# Side-chain preferences of a minibinder for a DUF2947 protein

The binder covers a surface of helices and loops on a DUF2947 domain-containing protein from Gammaproteobacteria, where aromatic side chains lie among charged, mostly acidic ones.

Target sequence: MSQYRSLADSGKEWVFRREEPFVSAEDRAAILLMTEPAGANIWRDYVSDAFLYPDLFSSDMWVKTGKTGEGDWESAWESDEPNLPAEVSAHCEQWGSDTKVYFCCHADFVIETTWGVFSRNWKAFLFLDSDAVLVGRKKKQALQFCENGKVALLMRG

Starting helical minibinder, 87 residues: MSEEVREEIKQRLINVGQGLGDFGKFTKQTVEEKFKQWKEMGIEDDKILLELIRKLIRRIARLLKEFDKKKLKVLKEILEQAEAAAQ

Structure prediction before any mutation:
């Protein structure tokens, strides 16, 4: 069975087809919505086996205890600056552009892409969902984007 | 508030979220799942409902701001085209 499902059938493809922010056809081809079971496996393995949504995380969860820093994504997102906040890029500096990442909106909605594609198109991803956890495949670094405009810099335990 | 009023407000929240193309976080299913899990964590129902309303307000405000920026960009392009044609 395929690990992926149609992003168009989810009703979300238009987010990556706007004039602004522009997402190239090549980058769109690398933005892969996982099936609910495949996404749930990623969520369970990287994020949580108890919580289904990022805004439900309890104070004793690794996302809270493993937080090593914090950034402000909203100011950069609302500006003409194309790049992620510098502290976010620095936190993930060991990741190559081909590093697989998972943009985890909630337990059943997980998008697989690469760090390069996410970094170029991060404003479109946060337009889709501003309450998501981004994790790198086989990496300890992670990010929690929060609806309040802050991003938590995380280390998975 | 009474349970009856809370359920009415919850249904209105769901209707607003779905009517605005809510990106999967304000559907009936997701709202009910969040209520269930937050209640299991001991959070009061009224606080849960208020938090979800505040989140939706922030999301709508952000969407409106983004759409306003797009309209301004299009108008600037129209102006540039008109200025060039007046040469």
């Amino acid at each position: 069975m395929s690990q992926y499902r149609s992003l168009a059938d989810s009703g979300k493809e238009w987010v990556f087809r706007r004039e602004e922010p522009f997402v190239s056809a090549e980058d769109r081809a690398a933005i892969l919505l996982m099936t609910e079971p495949a996404g749930a496996n990623i969520w369970r393995d990287y994020v949580s086996d108890a919580f289904l949504y990022p805004d439900l995380f309890s104070s004793d969860m690794w996302v809270k205890t493993g937080k090593t820093g914090e950034g402000d994504w909203e100011s950069a997102w609302e500006s003409d600056e194309p790049n992620l906040p510098a502290e976010v890029s620095a936190h993930c500096e060991q990741w190559g552009s081909d590093t697989k990442v998972y943009f985890c909106c909630h337990a059943d909605f997980v998008i697989e892409t690469t760090w390069g594609v996410f970094s170029r198109n991060w404003k479109a991803f946060l337009f889709l969902d501003s309450d998501a956890v981004l994790v790198g495949r086989k990496k300890k670094q992670a990010l929690q984007f929060c609806e309040n405009g802050k991003v938590a810099l995380l280390m998975r335990g | 508030m009474s349970e009856e009023v809370r359920e009415e407000i919850k249904q209105r929240l769901i209707n607003v979220g779905q009517g605005l193309g809510d990106f999967g976080k304000f559907t009936k299913q997701t709202v009910e799942e969040k209520f269930k899990q937050w209640k299991e964590m001991g959070i009061e129902d009224d606080k849960i409902l208020l938090e979800l309303i505040r989140k939706l307000i922030r999301r709508i405000a952000r969407l409106l701001k983004e759409f306003d920026k797009k309209k301004l960009k299009v108008l600037k392009e129209i102006l540039e085209q008109a200025e060039a044609a007046a040469q």

All structures and binding effects described here are computed predictions, not measurements. Each step makes one or two replacements in the reference, the best design so far. Replaced residues always belong to the binder.

## Helices 2 and 3 and their surroundings

Once histidine in place of Arg59 and tyrosine in place of Arg62 are in the sequence, predicted affinity is lower. In the reference, Arg59 hydrogen-bonds to the backbone of target Phe127 and Leu128, while Arg62 lies against target Trp73 and Trp77 and pairs with Glu74 and Glu147. The variant cannot be placed reliably. Lost positive charge may be responsible, but neither replacement can be singled out.

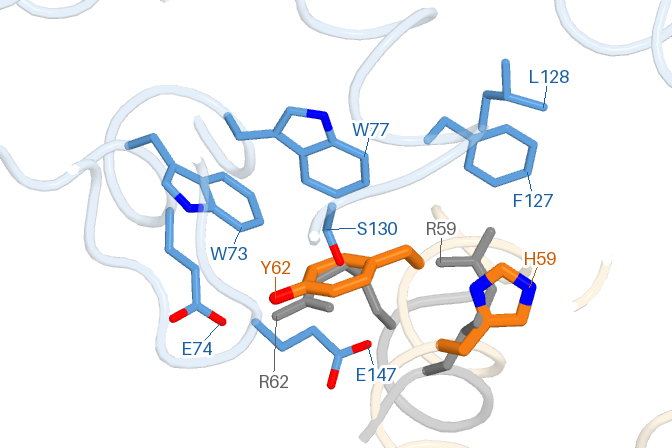
Histidine in place of Arg59 and tyrosine in place of Arg62 near target Glu74, Phe127 and Glu147, with old side chains gray, new ones orange and target residues blue. The close-ups each come from a single predicted structure, whose polar contacts are dashed; the text goes by what most predictions agree on, which may be fewer bonds.

The binder bearing glutamate in place of both Lys39 and Asp45 is predicted to underperform the reference. Neither original residue, in helix 2 and the following loop respectively, steadily touches the target, so contacts explain neither the decline nor the variant's uncertain placement.

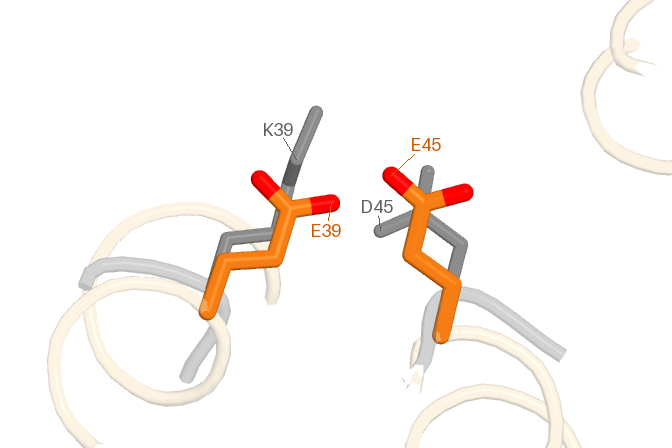
Glutamate in place of Lys39 and Asp45, with no target residue near enough to draw.

Put simply, glutamate in place of Asp22 loosens modelled binding. This helix 2 aspartate only grazes target Lys12, and the variant has no dependable pose to show why an extra methylene matters.

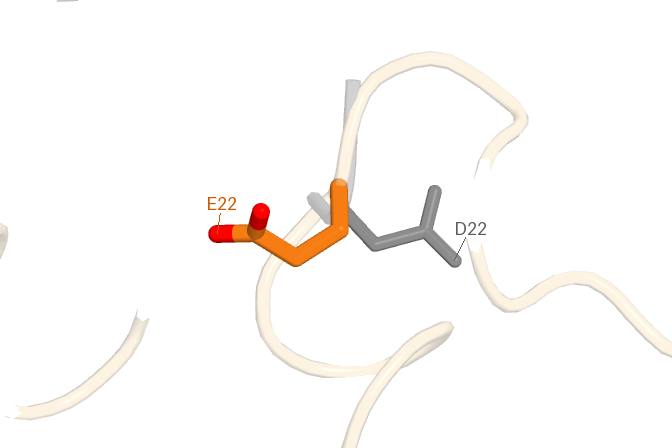
Glutamate in place of Asp22, with no target residue near enough to draw.

With glutamine in place of Arg58, affinity is expected to fall. From helix 3, the arginine hydrogen-bonds to the backbone of target Glu147 and Asn148. Shorter, neutral glutamine may fail to reach this loop, although its position is unresolved.

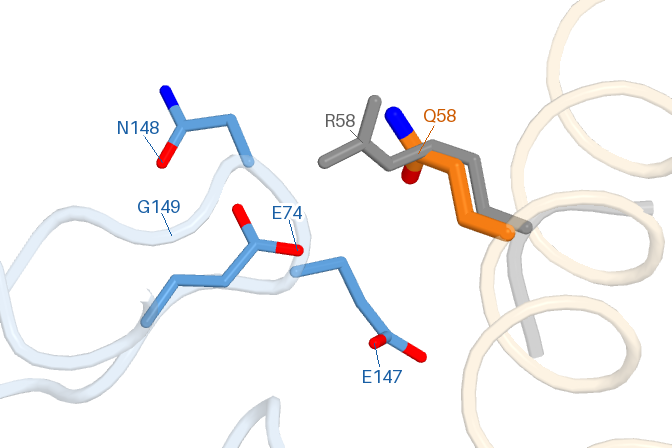
Glutamine in place of Arg58 near target Glu74, Glu147 and Asn148.

A binder carrying serine in place of Gln37 and glutamate in place of Arg59 trails the reference in the predictions. Gln37, on helix 2, bonds to the backbone of target Ala50 and Leu52. Serine may be too short for this, and glutamate cannot donate the hydrogen bonds of Arg59. No clear binding mode emerges, and either replacement could be responsible.

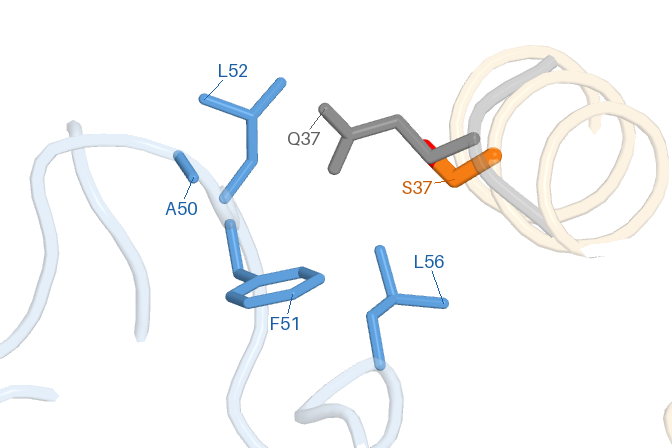
Serine in place of Gln37 near target Ala50, Leu52 and Leu56.

Glutamate in place of Arg62 makes the modelled binder hold less tightly. Its placement is uncertain, but the reversed charge would presumably repel target Glu74 and Glu147, the arginine's salt-bridge partners.

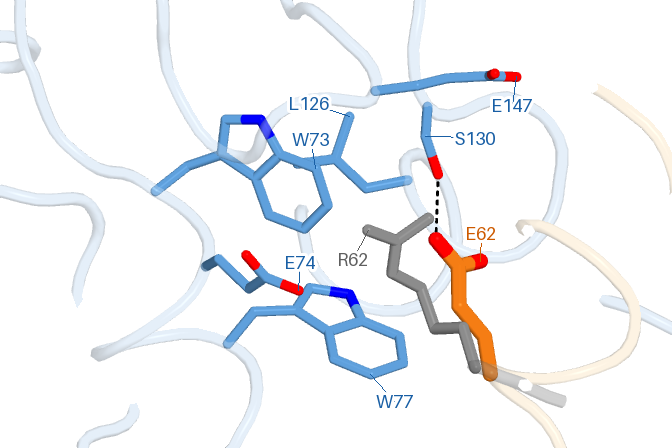
Glutamate in place of Arg62 near target Trp73, Glu74, Trp77 and Glu147.

## Lysines facing target acids

Once alanine stands in place of Lys73, predicted affinity is about the same. Helix 4 loses its salt bridge to target Glu20, and binder Arg58 and Lys69 each lose a hydrogen bond to the target backbone. These contacts appear dispensable, but the replacement is not retained.

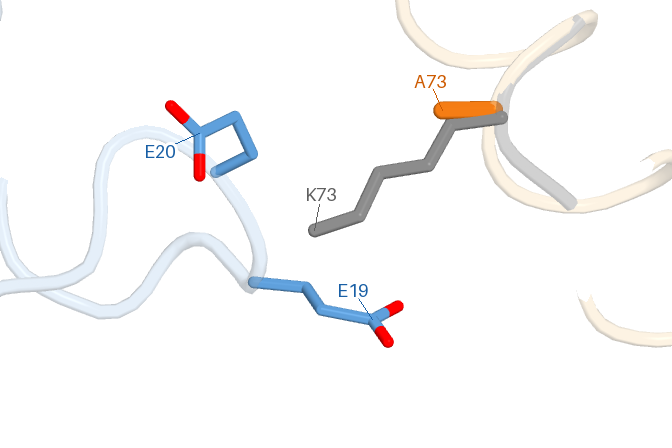
Alanine in place of Lys73 near target Glu19 and Glu20.

The binder bearing histidine in place of Lys55 is computed to fall short of the reference. This helix 3 lysine pairs with target Asp55 and Asp131. Histidine, shorter and mostly uncharged, probably cannot sustain both bridges, though no reliable pose confirms this.

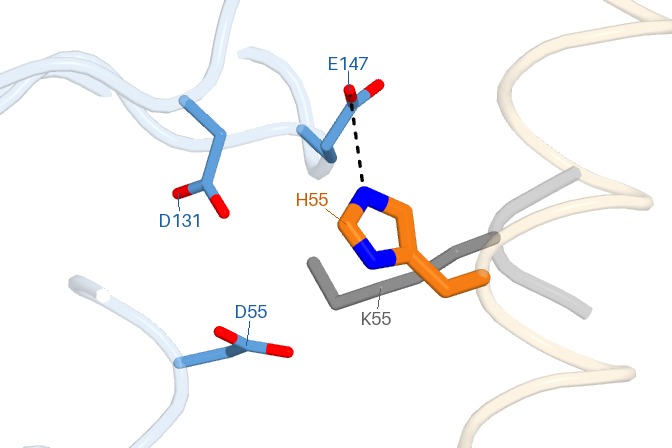
Histidine in place of Lys55 near target Asp55, Asp131 and Glu147.

Arginine in place of Lys25 weakens the predicted grip. From helix 2, the lysine pairs with target Asp129 and bonds to the backbone of Cys105 and Asp131. The variant keeps the charge yet cannot be positioned confidently, suggesting that the broader guanidinium group fits poorly.

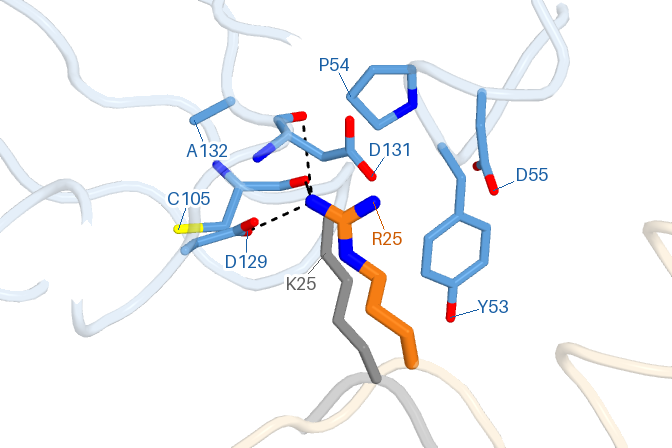
Arginine in place of Lys25 near target Cys105, Asp129 and Asp131.

## The aromatic surface around target Phe127

With leucine in place of Phe23 and tyrosine in place of Arg62, computed affinity drops. Phe23, on helix 2, rests against target Lys12, Trp14 and Phe127. Losing its ring, the salt bridges of Arg62, or both could account for the poorly defined complex. The starting design remains the reference.

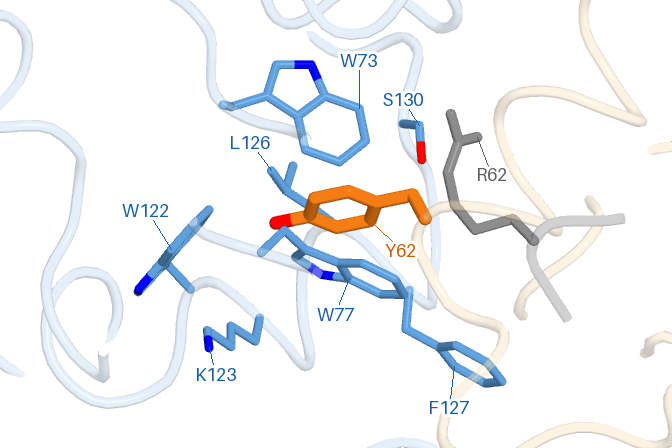
Tyrosine in place of Arg62, overlaid on the earlier pose, near target Trp73, Trp77 and Phe127.

The binder bearing lysine in place of Glu66 is predicted to outperform the reference by a wide margin. The helix 3 glutamate pairs with target Arg18 and touches Phe127, whereas lysine lies against target Trp77 in a shifted pose. Binder Phe26 gains contact with target Trp14 and Phe127, and binder Glu33 pairs with target Lys12, while binder Lys25 loses its salt bridge and backbone bonds. The benefit plausibly comes from this wider rearrangement, helped by added positive charge near an acidic surface. This design becomes the reference.

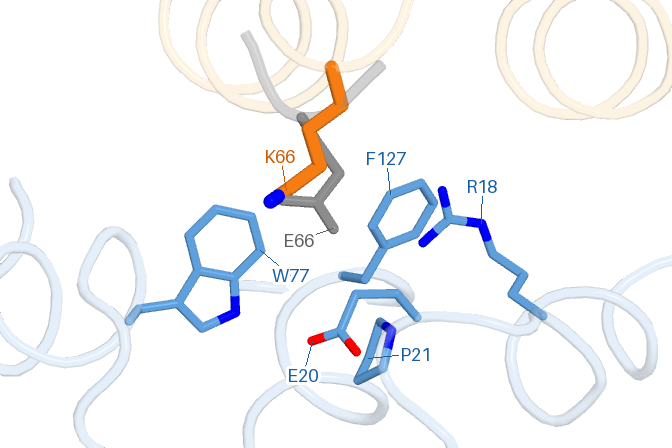
Lysine in place of Glu66 near target Arg18, Trp77 and Phe127.

In this background, glutamate in place of Asp22 makes modelled binding far weaker. Aspartate now rests on target Trp14, but glutamate finds no steady partner. The pose shifts and binder Phe26 leaves target Phe127, so the longer side chain may unsettle the aromatic packing.

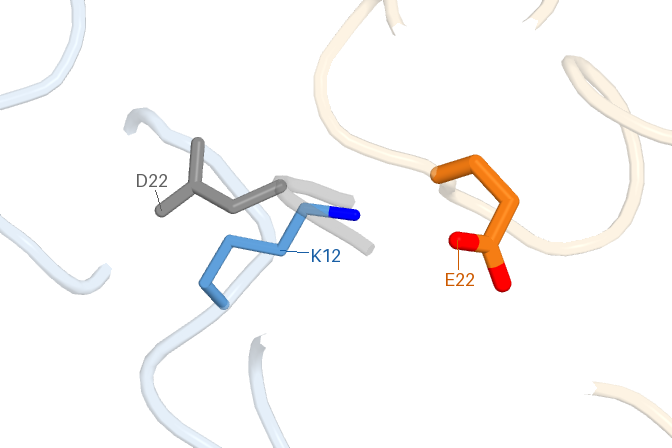
Glutamate in place of Asp22 near target Lys12, with the old binder overlaid on the new pose.

Once glutamine in place of Leu63 and tyrosine in place of Phe67 are in helix 3, predicted affinity is higher. Leucine touches target Trp77 and Phe127; glutamine keeps only the Phe127 contact but adds a hydrogen bond to its backbone, which a leucine side chain cannot make. Tyrosine, like phenylalanine, lies against Phe127. This step does not separate their contributions, and both are carried forward.

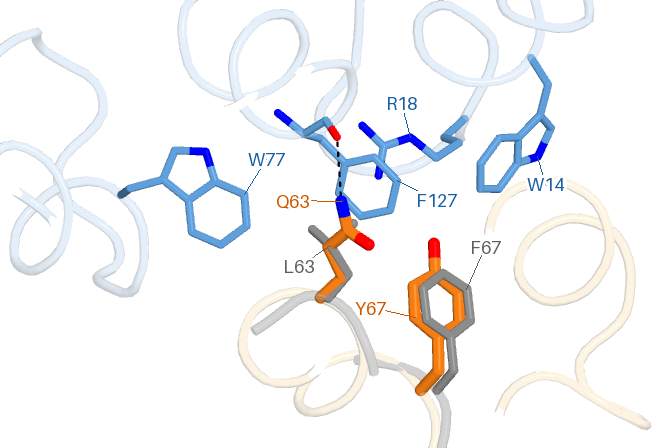
Glutamine in place of Leu63 and tyrosine in place of Phe67 near target Trp77 and Phe127.

The binder bearing histidine in place of Trp38 and leucine in place of Gln63 is expected to underperform the new reference. On helix 2, histidine loses the tryptophan's hydrogen bond to target Asp55. Leucine regains target Trp77 but gives up the Phe127 backbone bond. Either lost bond may matter, and renewed salt bridges from binder Lys55 apparently do not compensate.

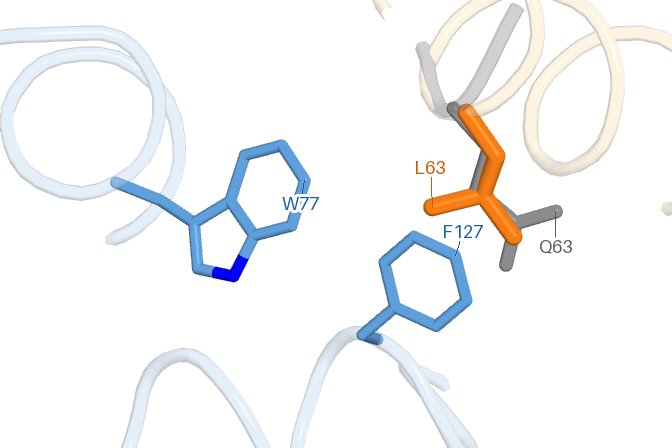
Leucine in place of Gln63 near target Trp77 and Phe127.

Put simply, phenylalanine in place of Tyr67 loosens predicted binding. Without its hydroxyl, the ring leaves target Phe127 and merely brushes Arg18. This single reversal supports a contribution from tyrosine when Gln63 is present, perhaps through the seating of its ring.

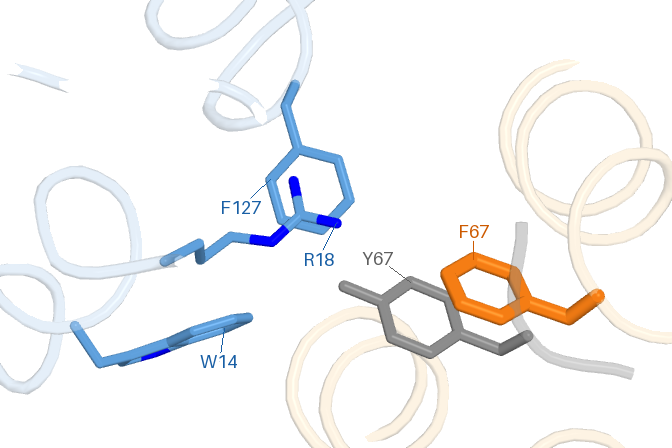
Phenylalanine in place of Tyr67 near target Trp14, Arg18 and Phe127.

## The flanks at target Tyr53 and Trp14

With valine in place of Gln37 and asparagine in place of Leu52, computed affinity is essentially unchanged. Valine preserves the glutamine's contact with target Tyr53, suggesting that this pose needs no amide there. On helix 3, asparagine only skims target Asp55, against which leucine rests. Neither replacement is kept.

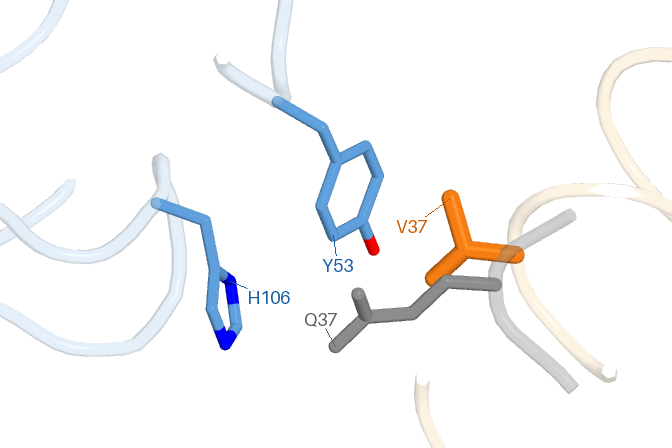
Valine in place of Gln37 near target Tyr53 and His106.

The binder bearing isoleucine in place of Asp22 is predicted to perform like the reference, which stays unchanged. Both side chains lie against target Trp14. Since the longer glutamate fares worse in both backgrounds, reach may matter more here than charge.

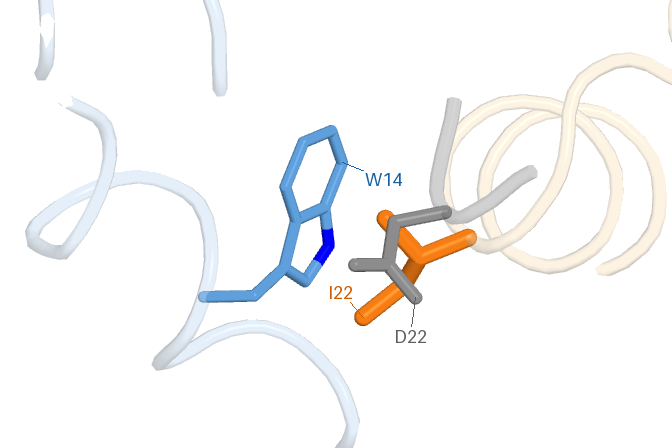
Isoleucine in place of Asp22 beside target Trp14.

## The interface as a whole

The best design carries Gln63, Lys66 and Tyr67. It is predicted to bind far better than the starting design, with a confidently modelled interface.

Final sequence: MSEEVREEIKQRLINVGQGLGDFGKFTKQTVEEKFKQWKEMGIEDDKILLELIRKLIRRIARQLKKYDKKKLKVLKEILEQAEAAAQ

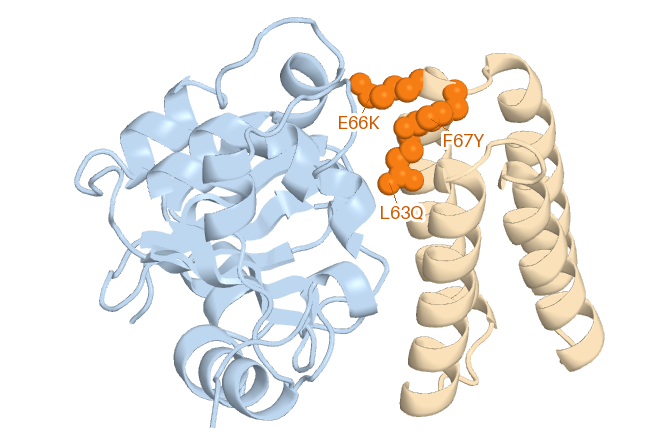
The final complex, with the target pale blue, the binder pale orange and side chains that differ from the start as orange spheres.

The predictions favor a positively charged helix 3. Binder Arg58, Arg59 and Arg62 together engage target Glu74, Asp129 and Glu147, while lysine at position 66, the clearest single gain, lies on target Trp77. Around target Phe127 and Trp14, the favored design has aromatic rings at binder positions 23 and 26, a hydrogen-bonding glutamine at 63 and tyrosine at 67, although of these only the tyrosine is tested alone. Binder Trp38 adds a hydrogen bond to target Asp55.

Binder positions 37, 52 and 73 tolerate the neutral replacements valine, asparagine and alanine respectively, and position 22 accepts aspartate or isoleucine. The predictions argue against glutamate at 22, 62 or 66 and, at least in the starting design, against arginine at 25, histidine at 55 and glutamine at 58.